Nanobody variants against a helical patch of Fumarase D

One arginine stands out on the helical surface of Fumarase D, from Enterobacterales: the starting nanobody reaches it with all three binding loops. Around it lie more basic residues, a few acids and a strip of small hydrophobic side chains. The structures and binding effects described here come from a prediction model, so they are presumably sensible estimates, but none has been measured.

Target sequence: MDYENNEEEAAMLANAIGIAVVRLIANGVTISRDNLSDELERTRRELGNVIGKAVNRDAAQLVRRGK

Starting nanobody: QVQLQESGGGLVQAGGSLRLSCAASGTIDSDYIMGWYRQAPGKERELVAGIIGDDDEFYADSVKGRFTISRDNAKNTVYLQMNSLKPEDTAVYYCAVSRFFLDLIGQSSAYWGQGTQVTVSS

Predicted structure:
Amino acid sequence: MDYENNEEEAAMLANAIGIAVVRLIANGVTISRDNLSDELERTRRELGNVIGKAVNRDAAQLVRRGK
Amino acid sequence: QVQLQESGGGLVQAGGSLRLSCAASGTIDSDYIMGWYRQAPGKERELVAGIIGDDDEFYADSVKGRFTISRDNAKNTVYLQMNSLKPEDTAVYYCAVSRFFLDLIGQSSAYWGQGTQVTVSS
Repeated sequence: MDYENNEEEAAMLANAIGIAVVRLIANGVTISRDNLSDELERTRRELGNVIGKAVNRDAAQLVRRGK
Repeated sequence: QVQLQESGGGLVQAGGSLRLSCAASGTIDSDYIMGWYRQAPGKERELVAGIIGDDDEFYADSVKGRFTISRDNAKNTVYLQMNSLKPEDTAVYYCAVSRFFLDLIGQSSAYWGQGTQVTVSS
């Protein structure tokens, strides 16, 4: 099932991306595809639960596929 | 399309080991996630192990410390090393791939193998 076709999963992905953007802003880091995907991967590694890891991993991949 | 072929199942005594292989064919790139499920008779299919990124792995609590998932990207193959096997591990083991790890966790997937039987006798 595609994440774009599941409203609940899409909301989790959007939330992860939003949190990552807020963290970049708070730390004075340029908002870019690379910085955003790196922040999402950092969050994945830090989380201790599989759902959180999966959300942040998938979000980072979506960001990398964007233009 | 992706086609998956599991191998390595069989009959083994409790305490023994098996190594499962899942070879993928077709168009797969490094963005696909591969994992292993199992289904015991009368039970629902459950996620056993998955590879999260290059440096992280997921294991069900029931198999932590006994099972190890690994991946050979050059061969498009994922492995499940199963040690210290118990009769409770008896099941059909399926490999699965998806572009999204959430699909694997939710037990929906774009591609599944046909499964390989693992039977652990006491």

Residues are numbered sequentially along each chain, not by an antibody scheme. That arginine is the target's R57. The binder's CDR1 lies by target R57 and R65, its acidic CDR2 faces R44, R45 and K53, and its CDR3 covers the strip from V50 to L62. Every swap is in the binder, and each variant is compared with the parent, the best design so far.

The first variant is R99→P + F101→I + L102→M, all in CDR3. The backbone of R99 hydrogen bonds to target R57, and those of F101 and L102 to target D58. F101 also rests on the target's V50 and A54, and L102 on its E9, L13, A54 and V55. The variant is expected to be a weaker binder and is dropped. The model cannot place it reliably; proline may distort a loop that binds through its backbone, though any of the swaps could contribute.

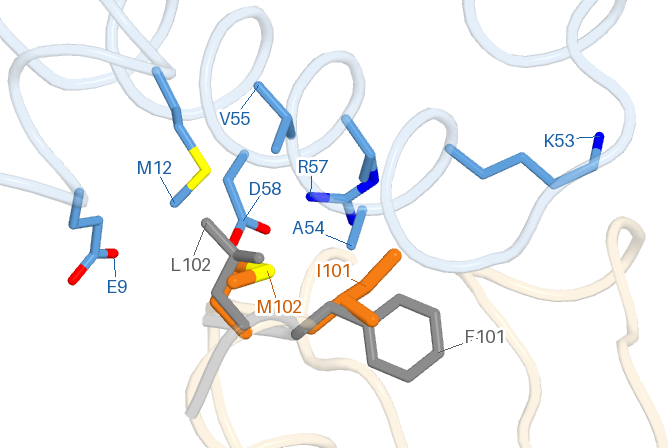
L102→M and F101→I near target A54, V55 and D58, with old side chains gray, new ones orange and target residues blue. Dashes in these pictures mark polar contacts in a single prediction; the description keeps to bonds found in a majority of the models.

In D55→T + F58→Y + F101→P, the binder's D55 starts out paired with target R44, F58 lies on target V50, and F101 bonds to target D58. Binding is predicted to be weaker, so the parent stays. No dependable pose emerges. Threonine lacks the charge for a salt bridge and proline has no backbone NH to donate, either of which could matter.

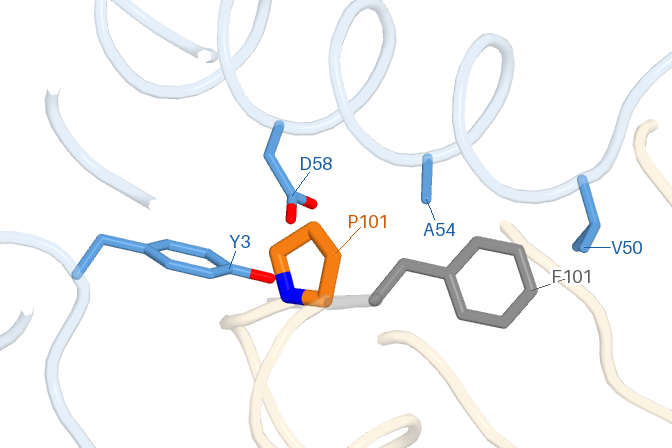
F101→P, laid onto the parent's pose, with target V50, A54 and D58.

I33→V + R99→L trims a side chain touching target R57 and replaces an arginine that sits close to the target's like-charged R65. This variant is predicted to bind more tightly and becomes the parent. V33 still touches R57, while L99 keeps the backbone bond and settles against target Q61 and R65. Binder D31 also reaches Q61. Relief of charge repulsion is a likely reason, although the swaps are not tested separately.

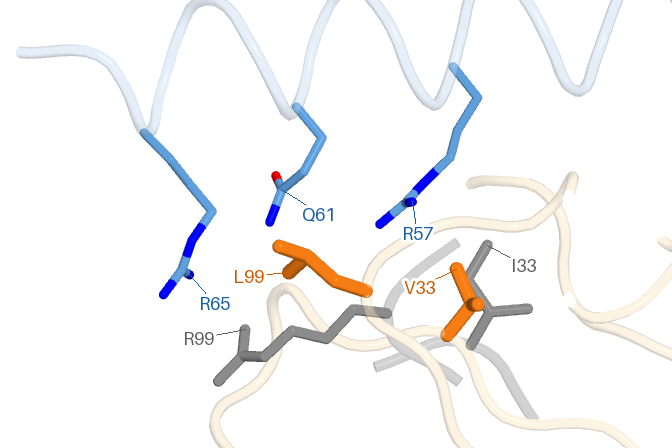
R99→L and I33→V with target R57, Q61 and R65.

F101→V + I105→L + S108→R changes CDR3 where F101 covers target A54, I105 touches target I51 and S108 has no steady partner. The result is superior by the computed score, and all three swaps carry forward. V101 meets target A54 and R57 and keeps its bond to D58, L105 shifts to V50, and R108 forms a salt bridge with E9. Binder V33 and I52 lose touch with R57, a loss the new charge pair and repacking may outweigh.

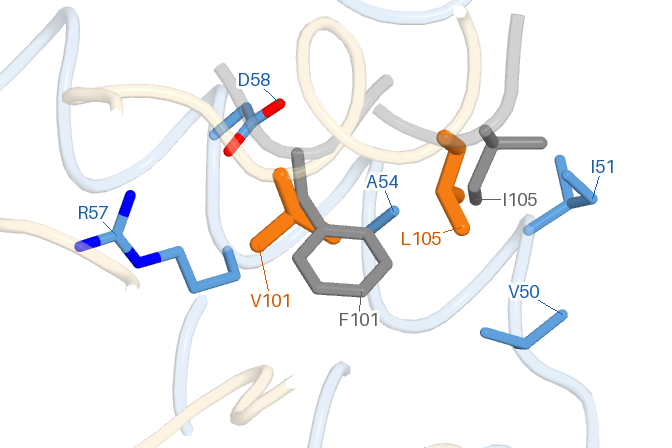
F101→V and I105→L with target V50, I51, A54, R57 and D58.

Within CDR2, I52→L + G53→D + E57→I alters an isoleucine lying on target K53, a glycine grazing target R44 and a glutamate with no lasting contact. A weaker binder is expected, and the parent is kept. L52 moves to target R57, while the binder's D53 and I57 find no partner. Its D54 and D55 lose their salt bridges to target R44, and D55 also to R45, which suggests the acidic loop has shifted unfavorably.

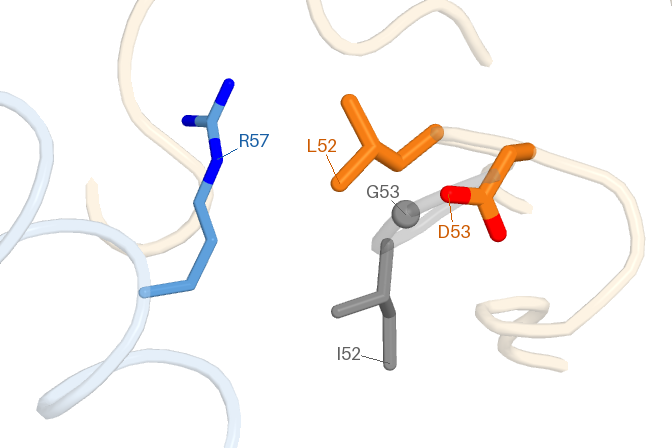
I52→L and G53→D, with the parent laid onto the new pose, beside target R57.

G53→D + D56→L takes the same glycine beside target R44 and an aspartate paired with target R44 and K53. Tighter binding is predicted, making this the new parent. Binder D53 now bridges to R44, L56 lies along target K53, and binder D55 picks up that lysine's charge. Meanwhile I52 moves from K53 to target R57, and the binder's D54 and D55 give up their bridges to R44 and R45, respectively. Since G53→D also appears in the previous variant, its value probably depends on its neighbors.

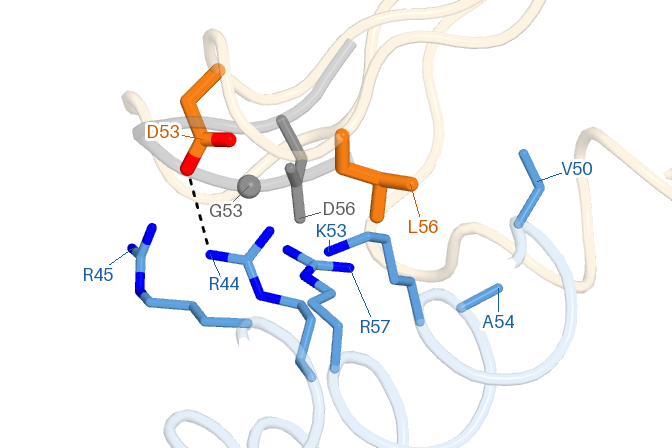
D56→L and G53→D with target R44, R45, K53 and R57.

L102→M + L105→G replaces a leucine set against target E9, L13 and V55, and another that only brushes target V50, I51 and A54. The variant is predicted to bind much more weakly and is set aside. Its position on the target is uncertain. Methionine may fill the hollow less well than branched leucine, and glycine may loosen the loop.

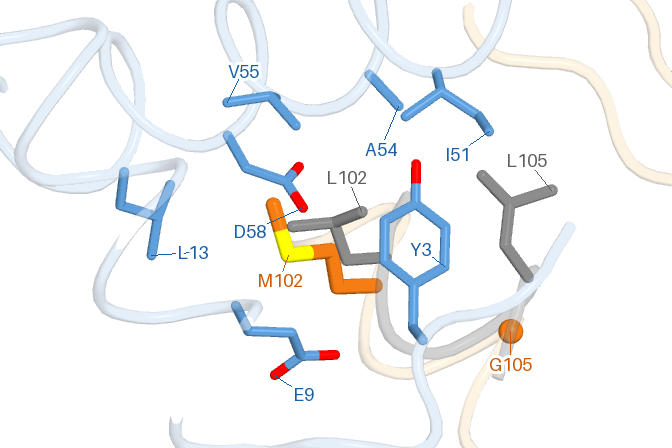
L102→M and L105→G with target L13, I51, A54 and V55.

F58→W + L102→F enlarges the residue on target V50 and the one by target E9, L13 and V55. By the computed score it is far inferior to the parent, which stands. W58 stays on V50, but F102 touches target M12 in place of L13, and binder D55 loses its bridge to target K53. The larger rings may fit poorly, despite added contacts from binder L56 and V101.

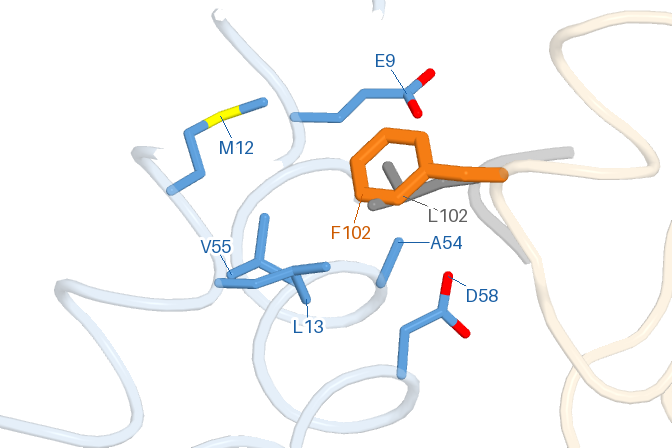
L102→F with target E9, M12, L13 and V55.

L56→E + F100→K puts charges where L56 lies on target K53 and F100 spreads over target D58, Q61 and L62. This is expected to be a much weaker binder and is not kept. E56 pairs with target R44 and K53, and K100 with E9. However, position 100 leaves Q61 and L62, binder L102 leaves L13, L99 leaves R65, and D55 loses K53. The new salt bridges apparently cannot repay the lost packing.

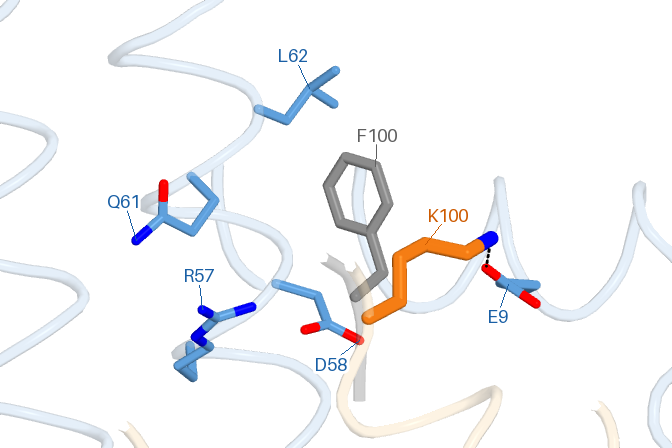
F100→K with target E9, D58, Q61 and L62.

With D53→T + G106→S, the swaps fall on the binder aspartate paired with target R44 and a glycine lacking steady contact. Predicted binding is far weaker, leaving the parent in place. There is no trustworthy pose to inspect. Losing the acid is a plausible cause, but serine could also restrict a CDR3 shape that glycine allows.

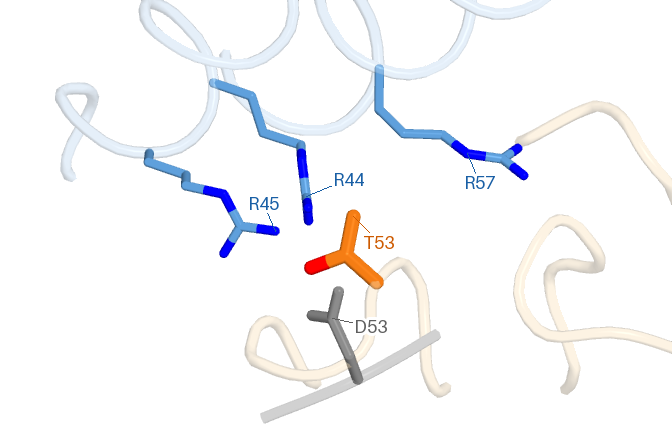
D53→T, laid onto the parent's pose, with target R44, R45 and R57.

In D29→E + Y32→K + L56→V, the old residues respectively pair with target R65, graze R57 and lie on K53. The combination is much inferior by the computed score and is dropped. E29 and V56 keep those partners, but K32 brings positive charge near R65. Binder D53 gains a bridge to target R57 while nearing the acidic E41, and binder D55 loses K53. Repulsion between like charges may account for the decline.

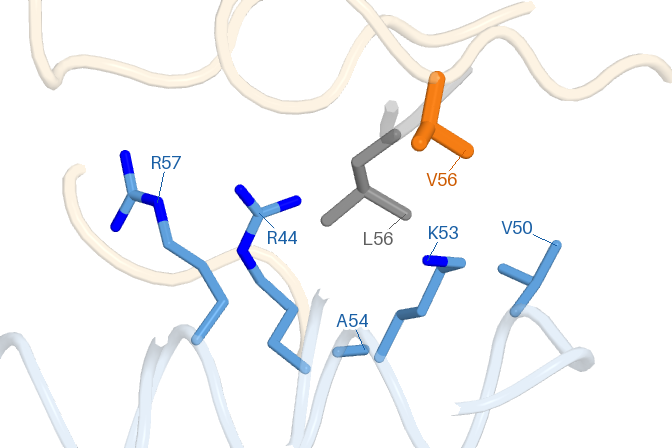
L56→V with target R44, V50, K53 and R57.

L56→F + F58→P + L99→V changes the binder's contacts with target K53, V50 and R65, in that order. It is predicted to bind far more weakly, so the parent remains. F56 spans V50 and K53 and V99 keeps leucine's contacts, but P58 leaves the target and binder D55 again loses K53. Proline may both remove useful packing and disturb the strand leaving CDR2.

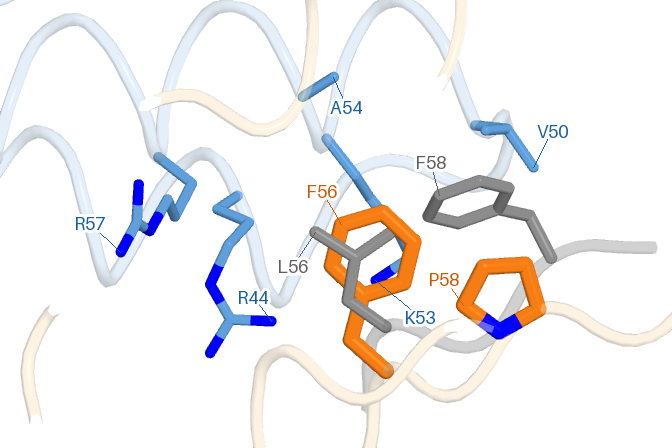
L56→F and F58→P with target V50, K53 and R57.

D31→T + D55→L replaces two acids: D31 pairs with target R65 and bonds through its backbone to R57, while binder D55 pairs with target R44 and K53. A far weaker binder is expected, and neither swap is kept. The model settles on no pose, plausibly because both ends of the basic surface lose a countercharge.

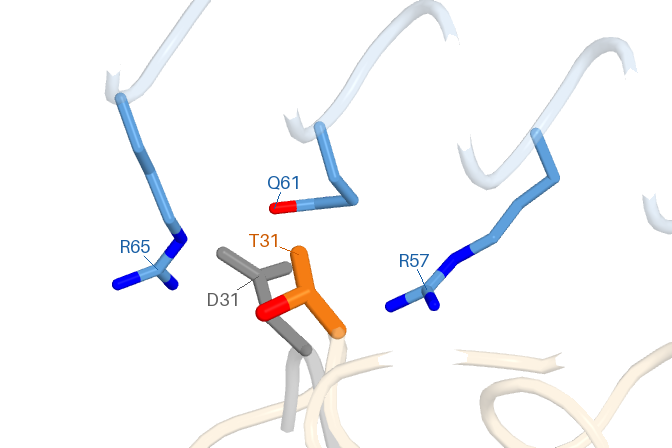
D31→T, laid onto the parent's pose, with target R57, Q61 and R65.

D55→V + L56→Y changes that same CDR2 acid and the neighboring leucine on target K53. This variant is predicted to bind much more weakly than the parent and is discarded. Its placement is again unreliable. Threonine, leucine and valine at binder position 55 all accompany this result, which points to a need for the acid, though each comes with other swaps.

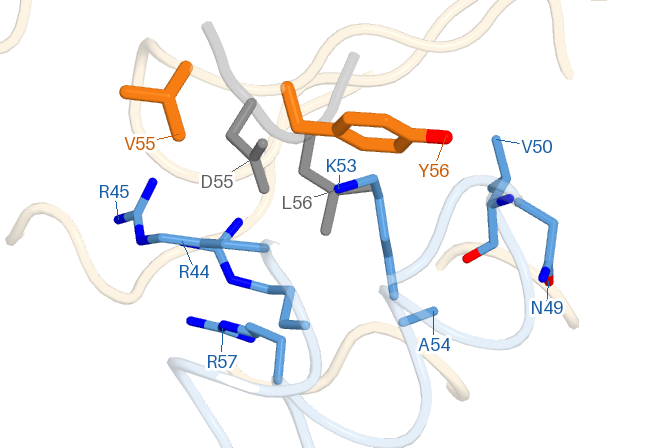
D55→V and L56→Y, laid onto the parent's pose, with target R44, R45 and K53.

I52→L + D54→E + S109→P involves an isoleucine on target R57 and two residues without steady contacts. The variant is expected to be a stronger binder and takes over as parent. L52 stays on R57, and the binder's E54 and P109 remain off the target. The contacts do not explain the gain; proline might stiffen the base of CDR3.

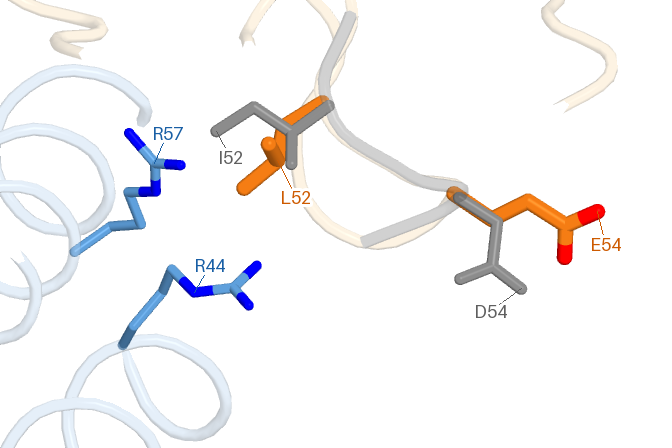
I52→L and D54→E with target R44 and R57.

In I28→V + Y32→D + E57→I, I28 has no steady partner, Y32 skims target R57 and the binder's E57 skims target V50. Predicted binding is about the same, and the parent is retained. The new residues are just as peripheral, which probably explains the tolerance.

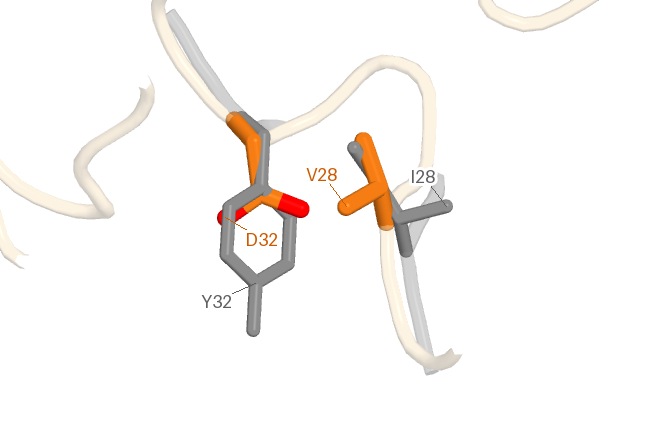
Y32→D and I28→V, with no target residue near enough to draw.

I28→V + E57→I + L104→I repeats two of those swaps and adds one at a CDR3 leucine that makes no lasting contact. It is level with the parent by the computed score and is not carried forward. Binder I57 only brushes target V50, and the other two stay clear, so the interface seems little affected.

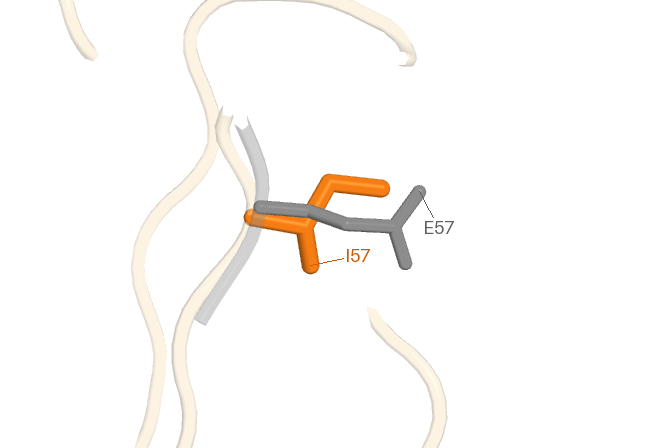
E57→I, with no target residue near enough to draw.

The best design overall carries I33→V + I52→L + G53→D + D54→E + D56→L + R99→L + F101→V + I105→L + S108→R + S109→P. It has a confidently modelled interface and is predicted to bind far more tightly than the starting nanobody.

Best design: QVQLQESGGGLVQAGGSLRLSCAASGTIDSDYVMGWYRQAPGKERELVAGILDEDLEFYADSVKGRFTISRDNAKNTVYLQMNSLKPEDTAVYYCAVSLFVLDLLGQRPAYWGQGTQVTVSS

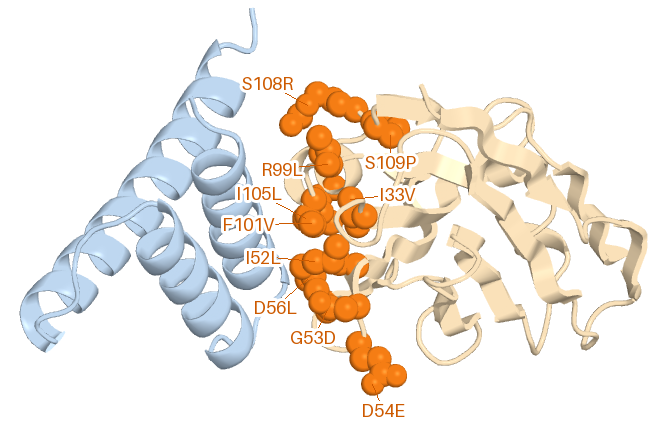
The whole final complex, with the target pale blue, the binder pale orange and side chains that differ from the start as orange spheres.

The predictions favor a hydrophobic CDR3 flanked by matched charges, though no swap is tested alone. On the binder, that means an aromatic F100 over target D58, Q61 and L62, a compact V101 by A54 and R57, and L102 against L13, A54 and V55. Backbone hydrogen bonds from binder 99 to target R57, and from 101 and 102 to target D58, persist from start to finish. Binder acids suit the basic rim: D31 for target R65, D53 for R44, and D55 for R44 and K53. Binder R108 complements target E9. Leucines at binder 52, 56 and 99 lie along target R57, K53 and R65, whose long aliphatic stems offer packing surface, while binder F58 and L105 cover target V50.

The predictions disfavor variants that remove those acids, put positive charge near target R65, replace binder L102 with methionine or phenylalanine, trade F100 for lysine, or place proline at binder 58, 99 or 101. Binder positions 28, 57 and 104 appear tolerant of the swaps tried, with no predicted gain.